# Mutating a minibinder against 3-keto-5-aminohexanoate cleavage enzyme

The target, 3-keto-5-aminohexanoate cleavage enzyme: MAAFNMGSMNYAIYSKKAKKFHWNTIFQNSFDDMIFYVEKMNEAGTIPEMECFDTGHIHNAQPLREMGLVPDNAVYSLVMGVLGGIPASTENLMHQIRQVPDGRHWQVIGISRKQWQLAAVAITMGGSFRVGLEDNFYLPNGEMAKSNGECVDAGVHLTHTMGREVATIDEAREMLNIPLVSPQATVNSQ

The starting 65-residue minibinder: MRVENKEEIAEKIKDMTISQLPSFFFKRKYIIFVMEDDEGEPAGLVVIKGSERVNIYFDENMEDD

The two are predicted to dock like this:
Amino acid sequence: MAAFNMGSMNYAIYSKKAKKFHWNTIFQNSFDDMIFYVEKMNEAGTIPEMECFDTGHIHNAQPLREMGLVPDNAVYSLVMGVLGGIPASTENLMHQIRQVPDGRHWQVIGISRKQWQLAAVAITMGGSFRVGLEDNFYLPNGEMAKSNGECVDAGVHLTHTMGREVATIDEAREMLNIPLVSPQATVNSQ
Amino acid sequence: MRVENKEEIAEKIKDMTISQLPSFFFKRKYIIFVMEDDEGEPAGLVVIKGSERVNIYFDENMEDD
């Protein structure tokens, strides 16, 4: 799978503590840009992962579908809680899910403490979800996750509690859409 | 379009501040997700380009304070 943004948006790093933007800009991704990316993915046989940060980004897929550019196995990634896009809430997630055409694949990407509440909605609605794989996110019980393994275990437990089944750890990772850990660049930002 | 390996990226960004990091990845056309801590403060970046994903954690002692 390869990811691309389903439109233009503000990018920003904002500190509530300092009441200050560290950085902000405009990410430009026109319809021509989206067509270019999706055509390249189709030529390469790569599944498009469409990053949708708000309702308008989901809507932008409609002309691409009408042009025949969106394969049936393309994924709507419903990104919740990134500044510049839709705020993270269960009501807002339900609104985004409703915008996805019937029979299309979708997953939830939660960028906040609400990721577990959003995962519960995704499990209930029969979608996929991606949990934060890094140690900066809390487990459902309020404790800080110490590893990606703890996040996976919590996701499997939640899935079972909601009445869905998993058969193996590998199947659980696929079901939870946990990305493969690529070689990491570790940065100590000073 | 050229893809840099992670060792080259790590070396180039090792001394960057919170303000400089996103510009580096933005110029290289990465999708940028800002991670937050439990207080809602910026804690790191997830940067994605095609099928590649890199996670970058901010140091709590950074000079923005």

The binder's second helix lies against target I13, H22 and W23. Its first strand makes a backbone hydrogen bond to target Y11 and presses hydrophobic side chains against target F4, F53, V79 and I111. A binder loop reaches target S15 through K17, and the third strand sits near target R130 and E134.

All structures and outcomes here are computed predictions, with no assay behind them. Each step mutates the parent sequence, the best design so far, and its mutations are kept only if they improve on it.

## Step 1: P22G/N61D

With P22G/N61D included, the binder is predicted to outbind the parent sequence. Binder P22 rests on target I13 and W23, which glycine only grazes, while binder I32 gains contact with W23. Position 61 has no lasting contact either way. Removing the proline may let the helix settle, though neither mutation is tested alone. Both carry forward.

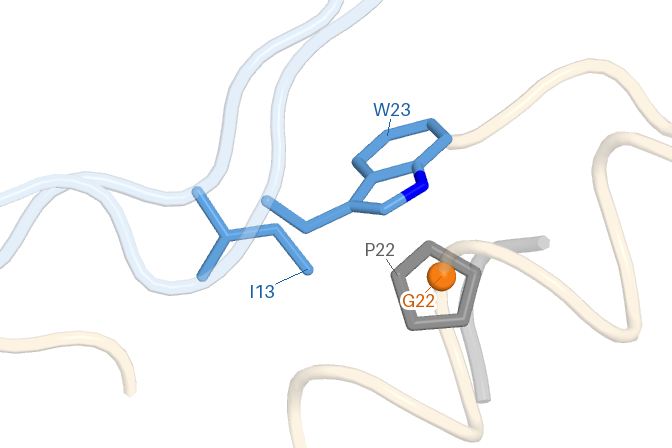
P22G beside target I13 and W23, with the old side chain gray, the new one orange and target residues blue. Here and below, any dashes link polar atoms that lie close in one sampled model; the discussion ignores those that don't recur across predictions.

## Step 2: L45R/Y57M

The L45R/Y57M variant's predicted engagement with the target fades sharply, and no reliable pose emerges. In the parent, binder L45 lies against target I13 and binder Y57 against target F137. Putting a charge beside a hydrophobic isoleucine is a plausible cause.

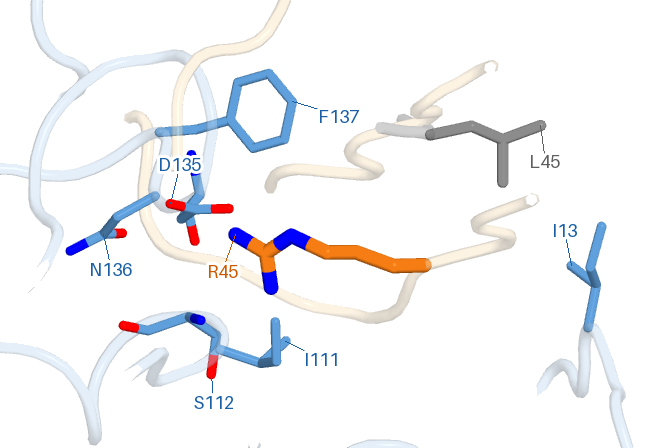
L45R overlaid on the parent's pose, near target I13, I111 and F137.

## Step 3: R2E/I31F/D37Y/S51Q

Predicted binding for R2E/I31F/D37Y/S51Q is far worse than the parent's, with no convincing placement. Binder R2, D37 and S51 make little or no contact, but I31 nestles among target A3, F4, N5 and F53. A phenyl ring may be too bulky there.

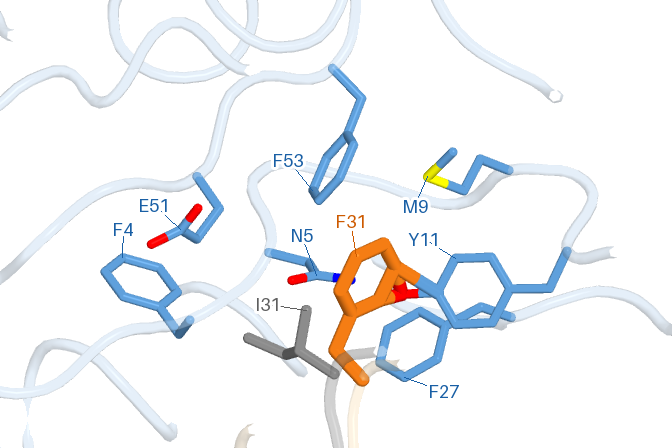
I31F with target F4, N5, E51 and F53.

## Step 4: L21V/F33I/D38E

With L21V/F33I/D38E, the binder should outbind the parent in the model, and its pose shifts. Binder I33 keeps the phenylalanine's contacts with target F53 and V79 but leaves E51. Binder E38 lies on target Y138, giving up the aspartate's salt bridge to target R113. Position 21 stays off the interface.

Binder M35 also moves from target F137 to G132 and L133. The smaller, strand-friendly isoleucine may permit this reseating, but the credit is shared. All three carry forward.

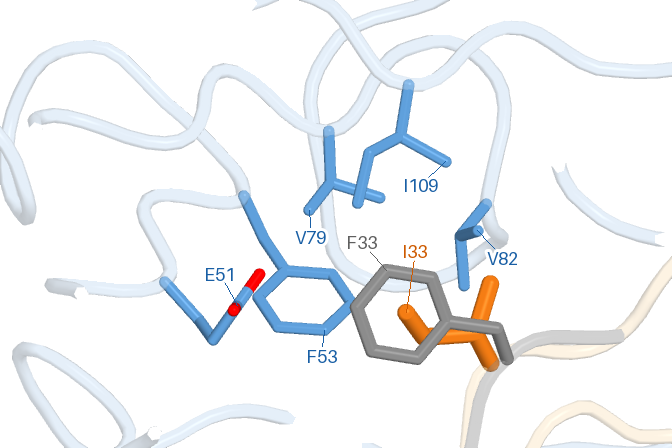
F33I with target E51, F53 and V79.

## Step 5: F26M/E39D/E41I/Y57K

The F26M/E39D/E41I/Y57K variant's modelled engagement falls steeply. Binder M26 keeps most of the phenylalanine's contacts, including target Y11 and W23, and position 39 remains peripheral. However, binder E41 hydrogen bonds to target S15 and the backbone of K16 and K17, which isoleucine's side chain cannot do. Binder K57 also loses the tyrosine's contacts with target L133 and D135. The lost hydrogen bonds are my main suspect.

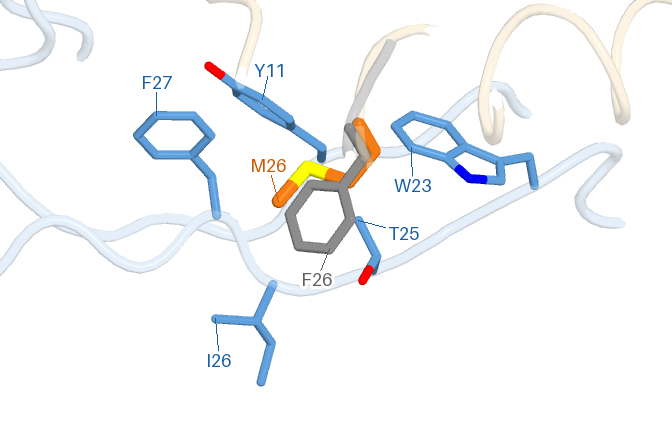
F26M with target Y11, W23, T25 and F27.

## Step 6: A43I/R53H

Computed binding for A43I/R53H is far below the parent's, and the pose becomes uncertain. Binder A43 only brushes target N136. Binder R53, despite the like charge of nearby target R130, hydrogen bonds to the backbone of target V131 and G132. Histidine may be too short to substitute, or isoleucine too large at 43.

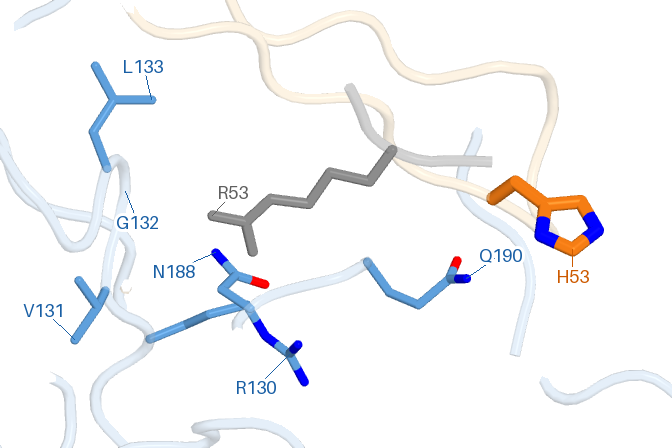
R53H superimposed on the parent's pose, near target R130, V131 and G132.

## Step 7: V34L/E36R/E38I

With V34L/E36R/E38I, the binder is expected to underperform the parent. Binder L34 makes firmer contact with target I13, and I38 touches target R113 as well as Y138. Binder R36 bonds to the backbone of target Y14, replacing E36's backbone bond to target N136, while binder I33 loses target V79. Removing two acids near target K16 and R113 may cost more than the added packing returns.

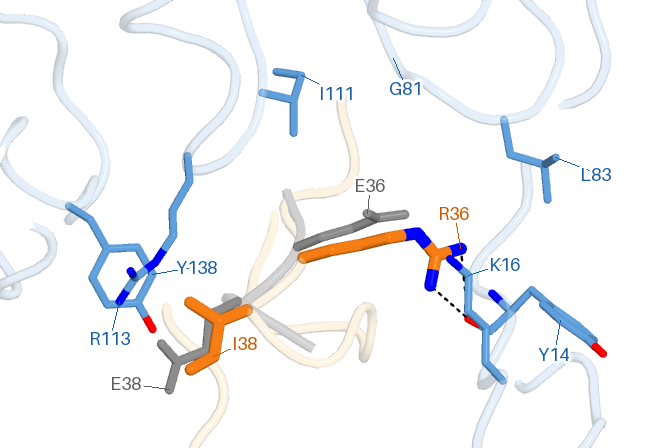
E36R and E38I with target Y14, K16, R113 and Y138.

## Step 8: F26S/K27E/K29R/Y57E

The F26S/K27E/K29R/Y57E variant's predicted engagement intensifies, in a shifted pose. Binder K29 has no stable contact, whereas R29 lies on target F27 and hydrogen bonds to target N29 and the Q28 backbone. Binder S26 retains only target W23 from the phenylalanine's broad patch. Binder E57 leaves target L133 and D135 and just grazes V187, and position 27 stays clear of the target.

Elsewhere, binder R53 gains a salt bridge to target E49, and binder F58 meets target I13. The new polar contacts plausibly outweigh the lost aromatic packing, though no mutation is isolated. All four carry forward.

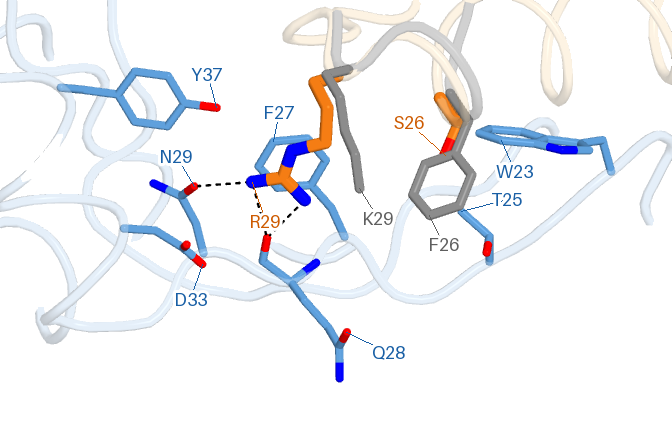
F26S and K29R with target W23, F27, Q28 and N29.

## Step 9: K6Y/I13M

Predicted binding for K6Y/I13M is much poorer than the parent's, with no dependable pose. Both positions in the binder's first helix hold the target's tail: K6 bonds to the backbone of target Q184 and touches A185, while binder I13 meets target V187. The replacements may fit that tail badly.

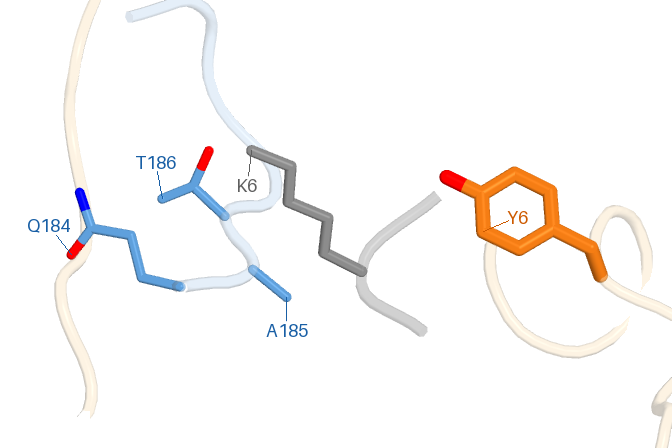
K6Y laid onto the parent's pose, beside target Q184, A185 and T186.

## Step 10: I32W/V54I/E57K

With I32W/V54I/E57K, the binder is predicted to fall far short of the parent, and it finds no settled position. Binder I32 makes the backbone bond to target Y11 and fits against Y11 and W23, where tryptophan could crowd the strand pairing. Binder V54 and E57 only skim the target's tail, though the charge reversal may also matter.

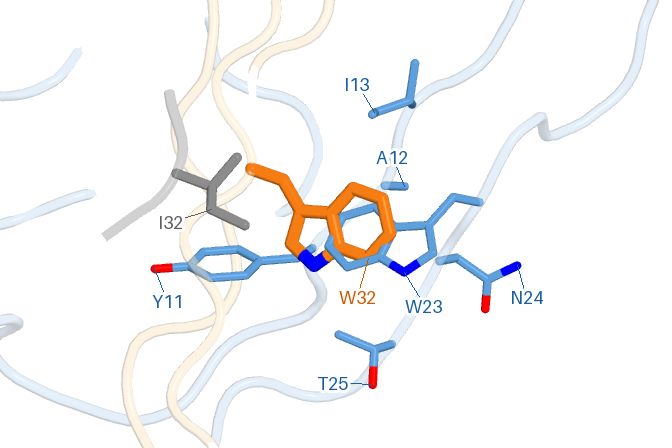
I32W overlaid on the parent's pose, with target Y11 and W23.

## Step 11: S19V/G22E/E39I

The S19V/G22E/E39I variant's computed engagement collapses, leaving the pose unresolved. Valine lacks the hydroxyl with which binder S19 can bond to the backbone of target H22, and glutamate at 22 adds bulk and charge beside target W23. Either could hurt. Binder E39 hardly reaches target K16.

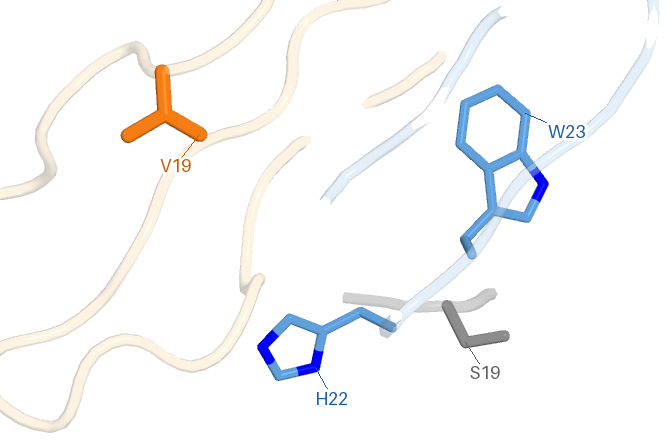
S19V superimposed on the parent's pose, next to target H22 and W23.

## Step 12: F58H/E63Q

Modelled binding for F58H/E63Q is far weaker than the parent's, without a trustworthy pose. Binder F58 covers target I13, while E63 only brushes target H22. The more polar histidine is probably a poorer partner for that isoleucine.

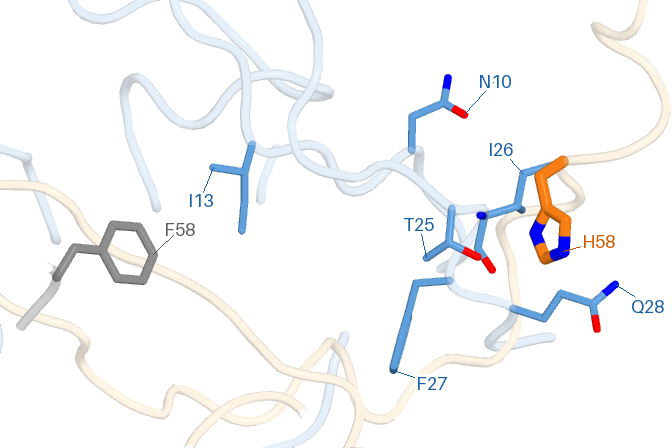
F58H laid onto the parent's pose, near target I13 and F27.

## Step 13: R53Y/D64N

With R53Y/D64N, the binder is expected to trail the parent badly, and its placement is uncertain. Binder R53 now forms salt bridges to both target E49 and E134, which neutral tyrosine cannot replace. Binder D64 hydrogen bonds to target H22. Asparagine could in principle do likewise, so I suspect the arginine loss more.

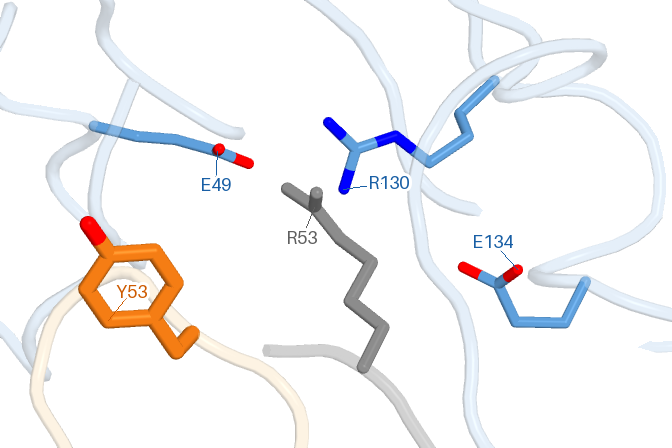
R53Y overlaid on the parent's pose, among target E49, R130 and E134.

## Step 14: D15G/R29K/I31P/E36L

The D15G/R29K/I31P/E36L variant's predicted engagement drops heavily, with no clear pose. Binder D15 has no lasting contact, but the other three do: R29 with target F27 through N29, I31 with the patch around target F4 and F53, and E36 with target I111 and S112. Proline lacks a backbone NH and may well distort the first strand.

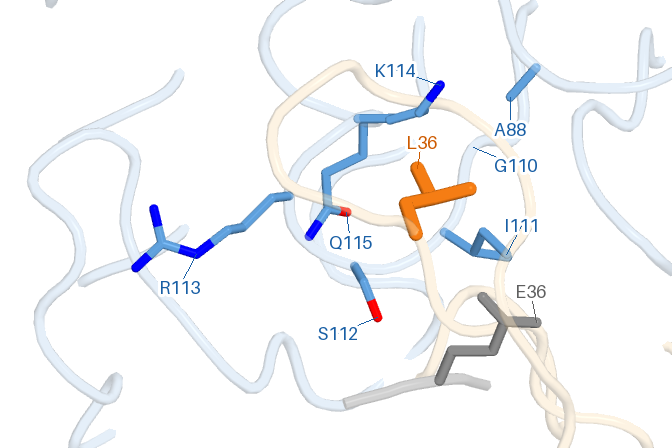
E36L superimposed on the parent's pose, with target I111, S112 and R113.

## Step 15: Y30F/M35L

Predicted binding for Y30F/M35L is far worse than the parent's, and the pose moves. Binder M35 spans target I111, L133 and F137, whereas leucine keeps only F137. Binder F30 loses the tyrosine's faint contact with target Y11 and F27. The bonds from binder S19 to target H22 and binder R53 to target E49 also disappear. Methionine's reach and flexibility may help seat the whole binder.

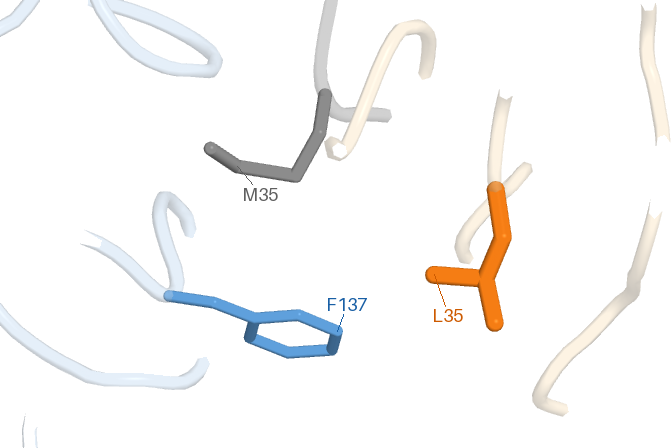
M35L beside target F137, with the old binder laid onto the new pose.

## Step 16: N5D/I13K/S51N/R53D

With N5D/I13K/S51N/R53D, the binder is predicted to underperform the parent by a wide margin, and no firm pose appears. Aspartate at 53 would face target E49 and E134, probably turning attraction into repulsion. Binder K13 would put a charge against target V187. Binder N5 and S51 have little contact to lose.

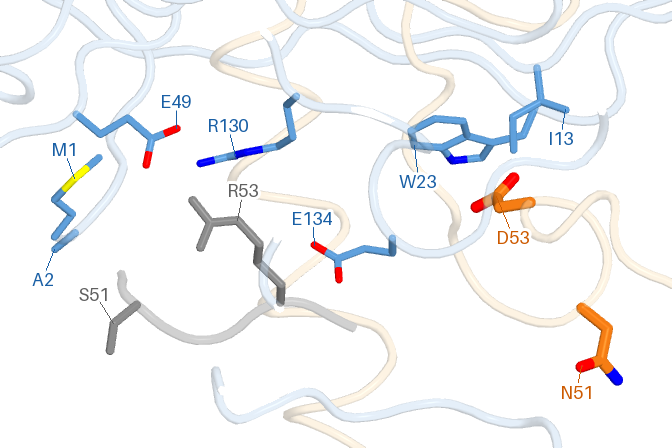
R53D and S51N overlaid on the parent's pose, with target M1, A2, E49 and E134.

## Step 17: I18S/R29Y/L45N

The I18S/R29Y/L45N variant's modelled engagement fades drastically, leaving no credible pose. Binder I18 and L45 both lie on target I13, with I18 also meeting target H22, so polar replacements probably uncover that surface. Tyrosine at 29 is also unlikely to reproduce arginine's bonds to target Q28 and N29.

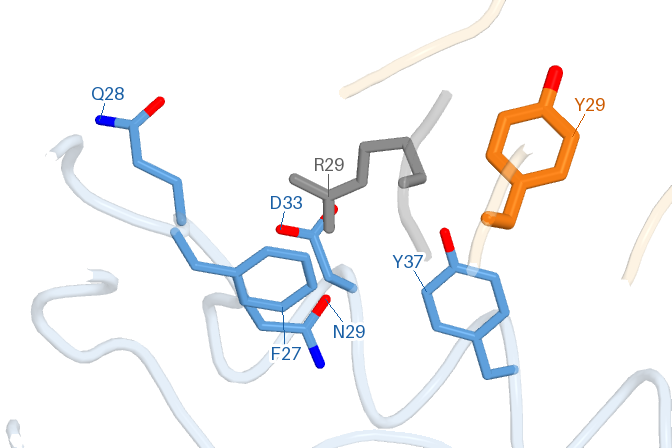
R29Y laid onto the parent's pose, near target F27, Q28 and N29.

## Step 18: V34E/E36N/A43F

Computed binding for V34E/E36N/A43F is far below the parent's, with no reliable placement. Binder V34 lightly touches target A12, I13, V82 and I111, a hydrophobic setting that likely disfavors glutamate. Asparagine shortens the side chain that binder E36 rests on target I111, and phenylalanine at 43 may crowd target F137.

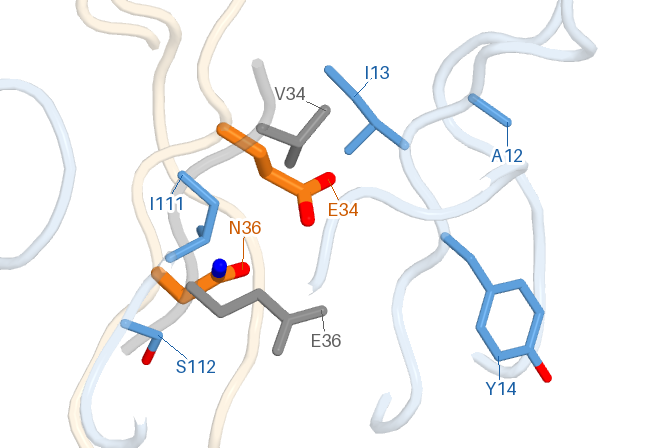
V34E and E36N with target A12, I13, I111 and S112.

## What this target wants

The best design overall comes from step 8: MRVENKEEIAEKIKDMTISQVGSFFSERRYIIIVMEDEEGEPAGLVVIKGSERVNIEFDEDMEDD

It combines P22G/N61D, L21V/F33I/D38E and F26S/K27E/K29R/Y57E. It is predicted to bind far better than the start, with a confidently modelled interface.

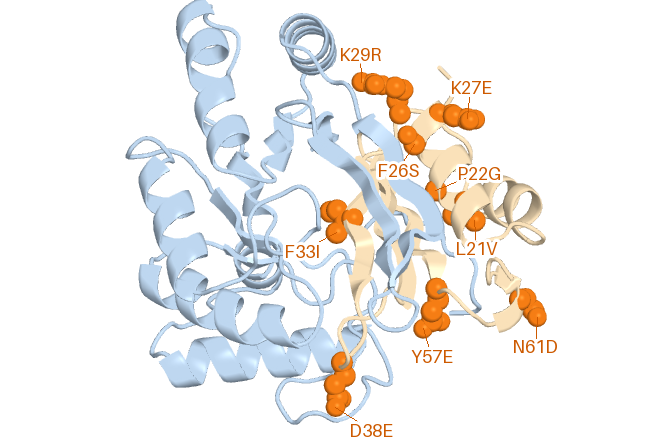
The final complex, with the target pale blue, the binder pale orange and side chains that differ from the start as orange spheres.

Because mutations always come in groups, preferences at single positions are inferences. The predictions favor an aliphatic first strand: binder I31 and I33 against target F53, I32 pairing with target Y11, and flexible M35 reaching target I111, L133 and F137. They also favor hydrophobic binder I18, L45 and F58 around target I13, and binder I13 against target V187.

Around that core, the preferred side chains are polar. Binder R53 bridges target E49 and E134, R29 bonds to target Q28 and N29, and E41 holds target S15 through K17. Binder E38 pairs with target R113 in the final pose, S19 bonds to target H22, and K6 to target Q184.

The predictions argue against large rings or proline at binder 31 and 32, extra bulk at 43, and polar or charged groups facing target I13. Keep the arginine at 53 too, since every variant that replaces it fares far worse in the model.